Q: What chemical problem does this site pose?

A: The target, the sulfate transporter/antisigma-factor antagonist STAS from Desulfocurvibacter africanus, mixes greasy side chains with polar and charged ones on a mostly helical surface. A binder must cover the former without leaving the latter stripped of water and unpartnered.

Q: The target sequence is: MGNCEKVDDRLVLSGEFTIEHAADLKAFLAEAAAAGGPGLVDLTQVTRAGISLFQLLISFATTMEASGFDVRFTGLNEYLTSLAETAGVRDALAPHIAEGG

The starting minibinder, 86 residues long, is: GLKYSEEEALEFLKEHLTEEELRELVDIFALPDAFPNGYAIYKVTYAFVRKRLKKASYPEDMAKDVVKLLKKLRKEKEKEEKEESQ

Folding the sequences together gives this model.
């Protein structure tokens, strides 16, 4: 089961994020967008993901940028990177990936 | 109309997506618009479908027809869910 938590200046996602968790993840991200941040999303502890994770992360980033806030993703491991490539969303994610880690 | 039949789009989905992937793509359309710019869900779905069509040697311009079918499948599922909750 996935968990979403605000830790200091980060949004920390841990565990599993598939379609079964998408409503909870959306609500968490929508709340963060309404609050104007934080816009740093830490994916280091994500262990399993579906396409819906990327759909929601990209939607969040798009919403935040429309409101004038940058969004950066950190902690994309080899698994998540491979999943993003397979899902055809690597180009949509690339502008938001944290520089150098 | 559509350039490609619904039957062709369904055949593609059945042959080139796993059941898990299909469930992910259909059910994401059930989320209420919580973000001002819900367009990203459509855009990501379209990108995924287009890439899979290309990999399978299908016409890439079939992507719109496939996404339309995914939305239709979600609507049919929602109708069934409402009837069950009555």
């Amino acid at each position: 089961m996935g968990n979403c938590e605000k830790v200091d200046d980060r949004l920390v996602l841990s565990g599993e994020f598939t379609i079964e968790h998408a409503a909870d993840l959306k609500a968490f991200l929508a709340e963060a967008a309404a609050a104007g941040g934080p816009g740093l999303v830490d994916l280091t502890q994500v262990t399993r993901a579906g396409i819906s994770l990327f759909q929601l992360l990209i939607s969040f980033a798009t919403t935040m940028e429309a409101s004038g806030f940058d969004v950066r993703f950190t902690g994309l491991n080899e698994y998540l990177t491979s999943l993003a490539e397979t899902a055809g969303v690597r180009d949509a994610l690339a502008p938001h990936i944290a520089e150098g880690g | 109309g559509l350039k490609y039949s619904e039957e062709e789009a369904l055949e593609f989905l059945k042959e080139h997506l796993t059941e898990e992937e299909l469930r992910e793509l259909v059910d994401i359309f059930a989320l209420p618009d919580a973000f001002p710019n819900g367009y990203a869900i459509y855009k990501v779905t379209y990108a995924f479908v287009r890439k899979r069509l290309k990999k399978a040697s299908y016409p890439e311009d079939m992507a719109k027809d496939v996404v339309k079918l995914l939305k239709k499948l979600r609507k049919e599922k929602e109708k069934e869910e409402k009837e069950e909750s009555q």

Where do the outcomes come from?

A: Both the structures and the binding outcomes are computed, and none has been measured. Each trial substitutes binder residues in the baseline, the best design so far.

Q: What's the verdict on P36M with T45S?

A: Favorable: predicted binding is stronger, and both enter the baseline. In the binder's loop, P36 touches target T63, whereas M36 reaches target K26, L56, S59 and F60. On helix 3, S45 keeps threonine's hydrogen bond to target Q55. Methionine's flexible, nonpolar reach plausibly helps, though the pair changes together.

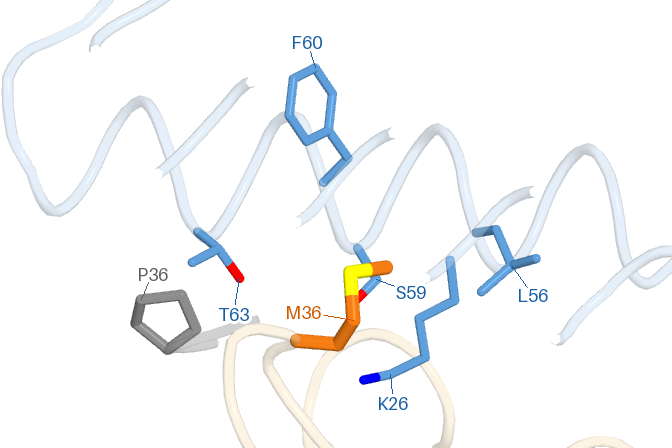
P36M by target K26, L56, S59, F60 and T63, with the old binder overlaid on the new pose, the old side chain gray, the new orange and target residues blue. The close-ups each come from a single predicted structure, whose polar contacts are dashed; some don't hold up in repeat predictions, and the text doesn't count them.

Q: Rate I28Y with V44Y: helps, hurts or neutral?

A: It hurts predicted binding badly, and no reliable pose emerges. In the baseline, I28 on helix 2 lies against target I19, S52, Q55 and L56, and V44 on helix 3 against target Q55 and I58. Tyrosine may be too bulky at either spot.

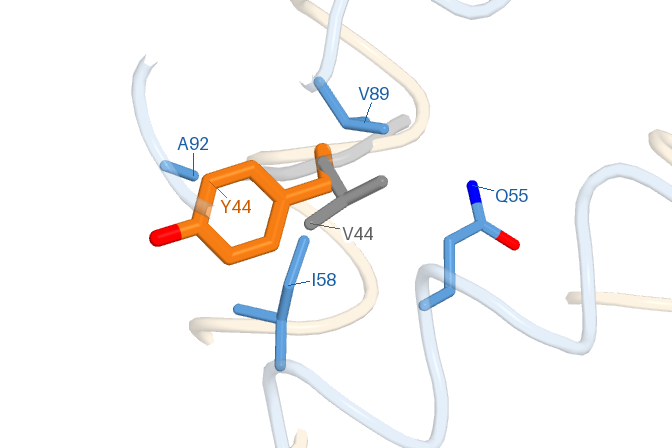
V44Y with target Q55, I58, V89 and A92.

Q: Is I41F with A47L bad news?

A: No, predicted binding improves, and both are kept. On helix 3, I41 only grazes target Q55 and S59, while F41 rests against them and target L56. A47 hardly reaches target A87 and G88, while L47 meets target V89. Both larger side chains probably fill spare room.

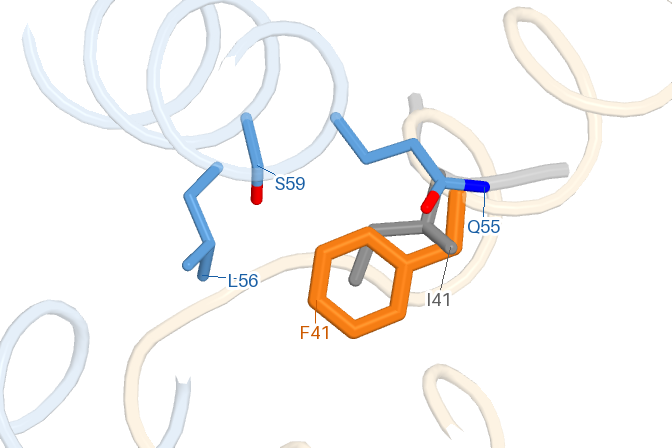
I41F with target Q55, L56 and S59.

Q: Does binding suffer with L31A and M36D?

A: Yes, severely, in the prediction. Loop residue L31 gives up target A22, A23 and K26, and D36 holds none of methionine's contacts. Alanine is probably too short, and aspartate's charge is a poor match for target L29, L56 and F60.

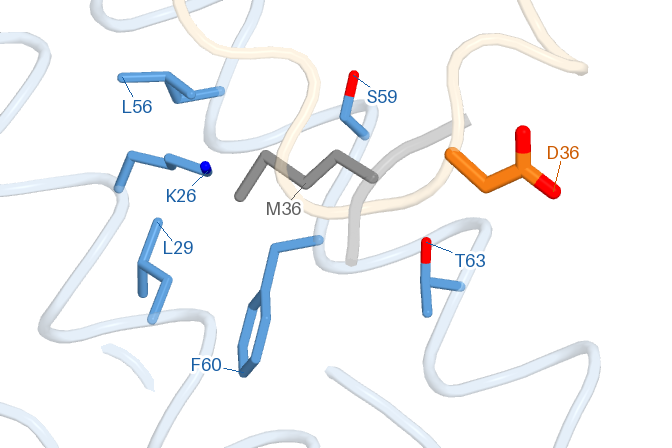
M36D with target K26, L29, L56, S59, F60 and T63.

Q: What's the verdict on R23Y with L25W?

A: Unfavorable: predicted binding is far weaker. On helix 2, R23 touches target I19 and forms a salt bridge with target E20, while L25 touches target I51. Neither aromatic replacement finds a lasting contact, and neighboring binder E24 loses target T18 and I19. Lost charge pairing or added bulk could be responsible.

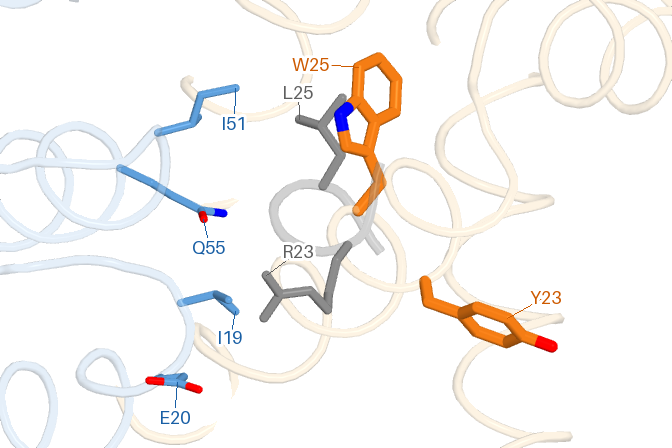
R23Y and L25W with target I19, E20, I51 and Q55.

Q: How do R23Q, E24M, P32T and A34V rate?

A: They hurt the prediction greatly, leaving the pose uncertain. Baseline E24 hydrogen-bonds to the backbone of target I19, I51 and S52 and to the S52 side chain, a network methionine cannot reproduce. Glutamine also lacks R23's charge. Loop residues P32 and A34 have little or no target contact, so I suspect the helix substitutions.

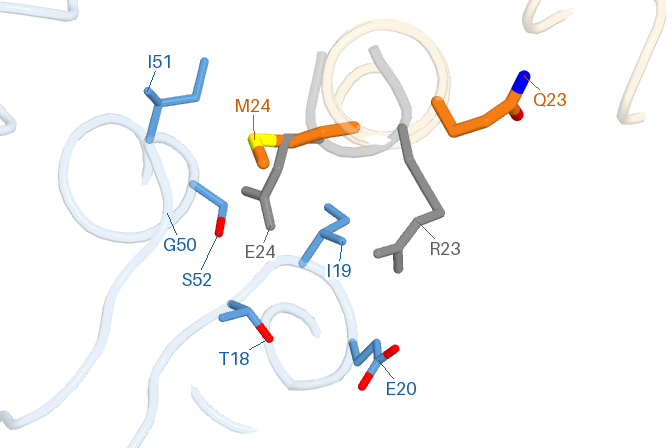
E24M and R23Q with target T18, I19, E20, G50, I51 and S52.

Q: Would M36G with F41I be bad news?

A: Yes, predicted binding falls. G36 loses methionine's whole patch, and I41 merely brushes target Q55, where phenylalanine also covers target L56 and S59. Both substitutions remove nonpolar surface, which likely explains the decline.

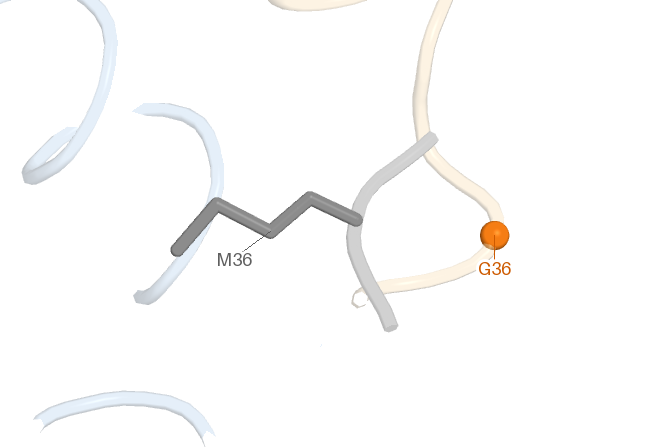
M36G, with the old binder overlaid on the new pose and no target residue near enough to draw.

Q: Do E15K, V44I, K55E and K71I cost any binding?

A: No, predicted binding rises, and all four join the baseline. I44 keeps valine's contacts with target Q55, I58 and V89 and adds target I51. Binder positions 15, 55 and 71, on helices 1, 3 and 4, have no lasting target contact. Isoleucine's extra carbon at 44 is a plausible but unisolated cause. The gain comes despite binder L47 losing target V89, and binder K51 losing its salt bridge and hydrogen bond to target E85.

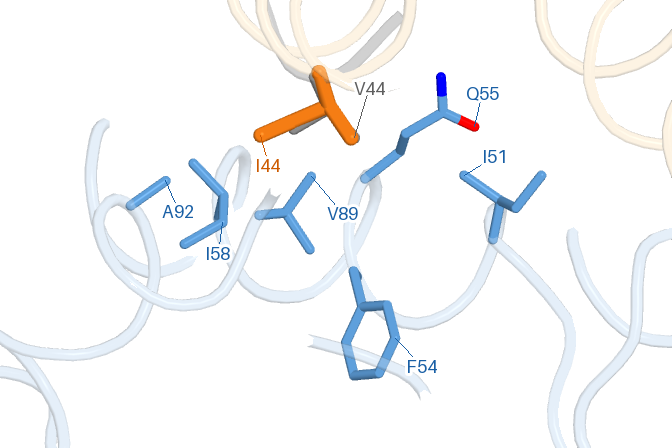
V44I with target I51, F54, Q55, I58, V89 and A92.

Q: And the verdict on Y4G with E84A?

A: Indifferent: predicted binding hardly changes, so the baseline stays. Position 4 in the binder's opening loop and position 84 on helix 4 make no persistent target contact before or after.

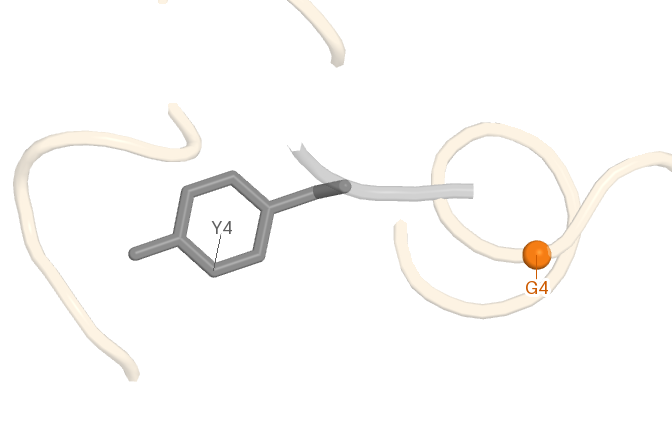
Y4G, with the old binder overlaid on the new pose and no target residue within drawing range.

Q: Do L2G and L70A help, hurt or neither?

A: They help predicted binding, and both are carried forward. Neither position, in the opening loop or on helix 4, engages the target before or after. Elsewhere, binder L25 gains a backbone hydrogen bond to target Q55, binder I28 trades target I19 and S52 for L56, and binder F35 meets target A34. Direct contacts don't explain this gain.

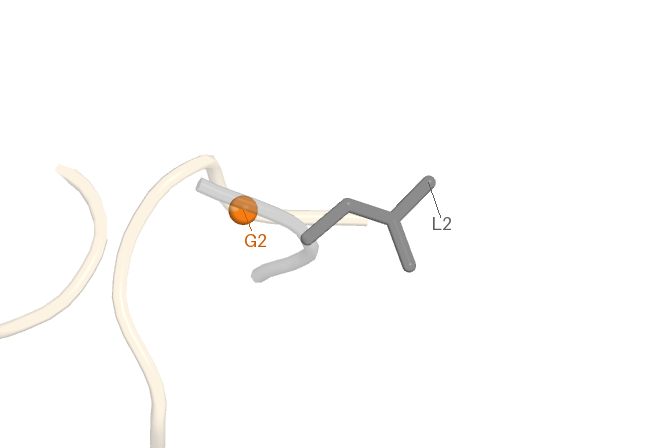
L2G, with the old binder overlaid on the new pose and no target residue close enough to show.

Q: Is D33G with M36G bad news?

A: Yes, the prediction is weaker binding. Loop position 33 only skims target K26 either way, but G36 again abandons methionine's patch, which now includes target A30. Both trials containing M36G decline, suggesting this side chain matters, although glycines may also loosen the loop.

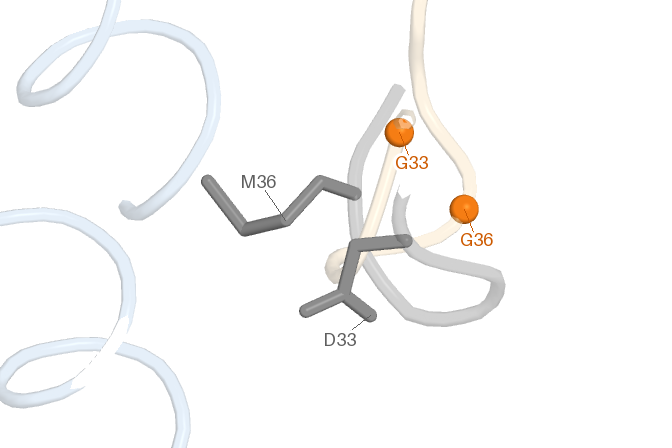
M36G and D33G, with the old binder overlaid on the new pose and no target residue nearby to draw.

Q: Does binding suffer with E24I and I44S?

A: Yes, predicted binding drops sharply, with no trustworthy pose. Isoleucine cannot accept E24's hydrogen bonds, and serine is small and polar where I44 lies among target F54, Q55, I58 and V89. Either mismatch might suffice.

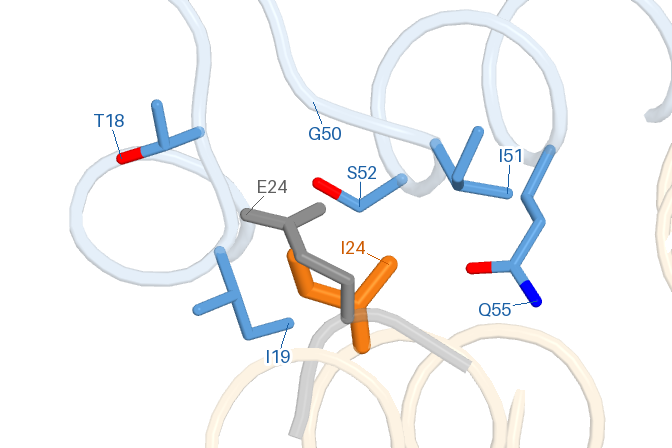
E24I, overlaid on the earlier design's pose, with target T18, I19, G50, I51, S52 and Q55.

Q: What's the verdict on A40G with F41L?

A: Unfavorable: weaker binding is predicted. On helix 3, A40 sits against target I58 and S59, which G40 scarcely reaches. L41 retains target Q55 and L56 but loses phenylalanine's contacts with target K26 and S59 and its backbone hydrogen bond to Q55. The smaller residues probably fit more loosely, and glycine may destabilize the helix.

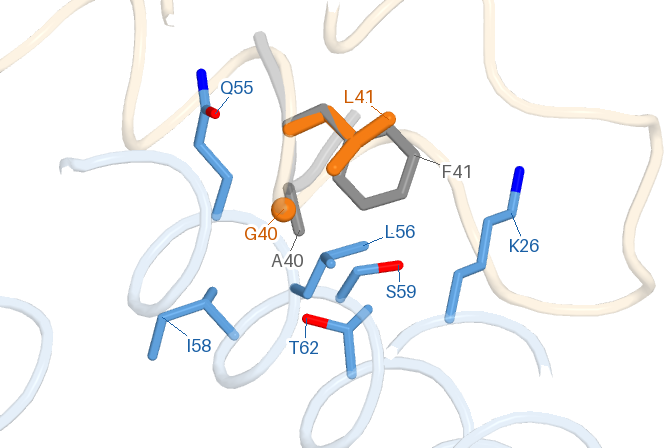
F41L and A40G with target K26, Q55, L56, I58, S59 and T62.

Q: Rate R23V with I44F.

A: The pair hurts predicted binding heavily and yields no dependable pose. Valine cannot form R23's salt bridge to target E20. Phenylalanine, like tyrosine earlier, may overcrowd the space around target I58 and V89, though neither ring is tested alone.

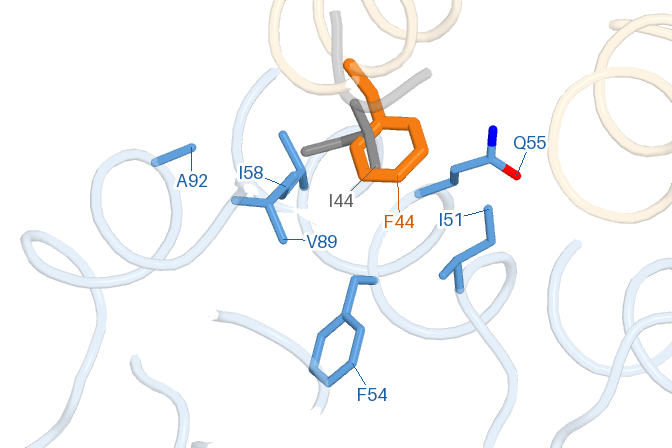
I44F with target I51, F54, Q55, I58, V89 and A92.

Q: Is L25Y with F41S bad news?

A: Yes, predicted binding is much weaker. Y25 has no lasting target contact, losing L25's backbone hydrogen bond to target Q55. S41 just grazes that glutamine, leaving phenylalanine's other partners behind. That fits a need for nonpolar bulk at 41, though a ring at 25 may also interfere.

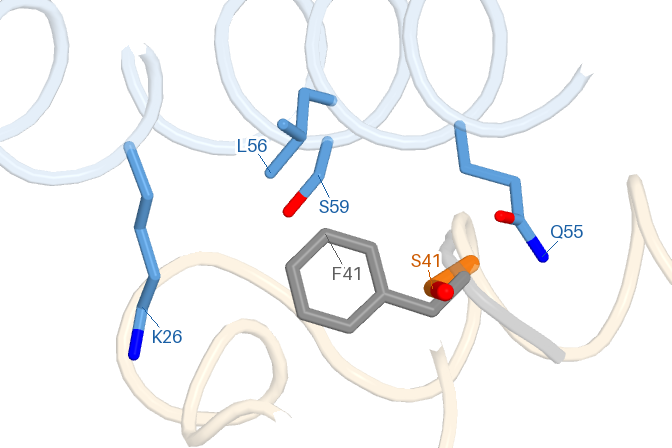
F41S with target K26, Q55, L56 and S59.

Q: Do L47Y and K51L cost binding?

A: Yes, predicted binding declines. On helix 3, Y47 touches target A92 in place of V89. Binder K51 hydrogen-bonds to the backbone of target E85 and T86, whereas L51 only leans against target T86 and G88. Binder R52 gains a hydrogen bond to the target T86 backbone, apparently without compensating.

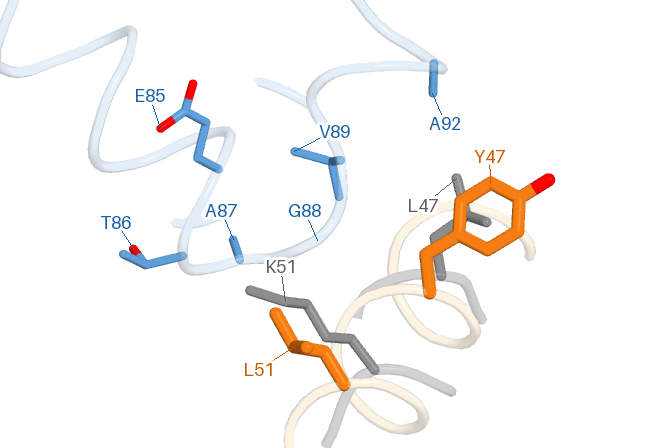
K51L and L47Y with target E85, T86, A87, G88, V89 and A92.

Q: What's the verdict on D27Y, D33E, F41Y and I44D?

A: Unfavorable: predicted binding is far weaker, and the pose is unresolved. In the baseline, D27 on helix 2 touches target I19, D33 skims target K26, and F41 and I44 both adjoin target Q55. Placing aspartate's charge among target F54, I58 and V89 seems the likeliest problem, but the added ring at 27 or hydroxyl at 41 could contribute.

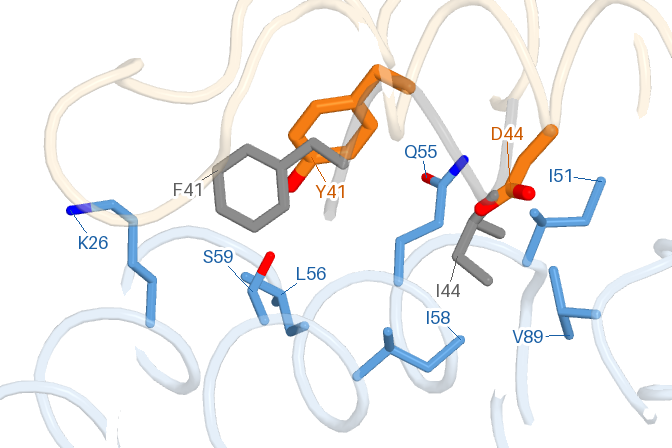
I44D and F41Y with target K26, I51, Q55, L56, I58, S59 and V89.

Q: Which design comes out best overall?

A: The one carrying L2G, E15K, P36M, I41F, V44I, T45S, A47L, K55E, L70A and K71I. Its predicted binding is far better than the start's, and its modelled interface is confident.

Its sequence is: GGKYSEEEALEFLKKHLTEEELRELVDIFALPDAFMNGYAFYKISYLFVRKRLKEASYPEDMAKDVVKLAIKLRKEKEKEEKEESQ

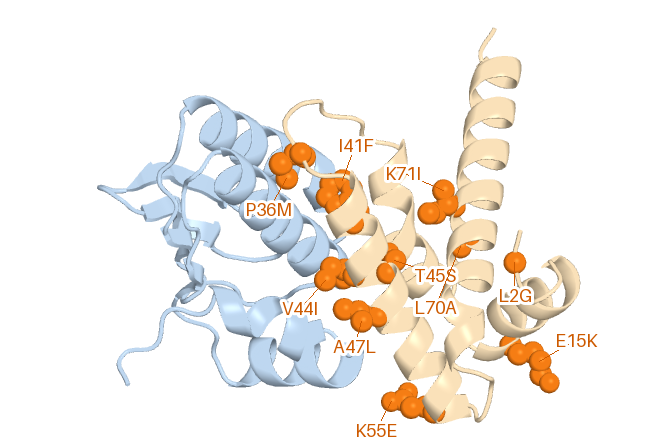
The whole final complex, with the target pale blue, the binder pale orange and side chains that differ from the start as orange spheres.

Q: What does this target want from a binder?

A: The predictions favor a nonpolar center with polar anchors, though every trial combines substitutions, so individual roles are inferred. The center wants a long, flexible M36 against target L29, L56 and F60, a phenylalanine at 41 over target Q55, L56 and S59, and a medium, branched side chain at 44 beside target F54, I58 and V89. Binder I28, L31, A40, L47 and F48 extend that cover.

Among the anchors, the predictions favor E24 accepting hydrogen bonds around target I19, I51 and S52, R23 pairing with target E20, and K51 donating to the backbone of target E85 and T86. Binder S45 offers a small hydroxyl partner to target Q55, and binder E20 pairs with target R48.

They argue against shrinking 31, 36, 40 or 41, putting rings at 25, 28 or 44, introducing serine at 44 or aspartate at 36 or 44, and removing the charges at 23, 24 or 51.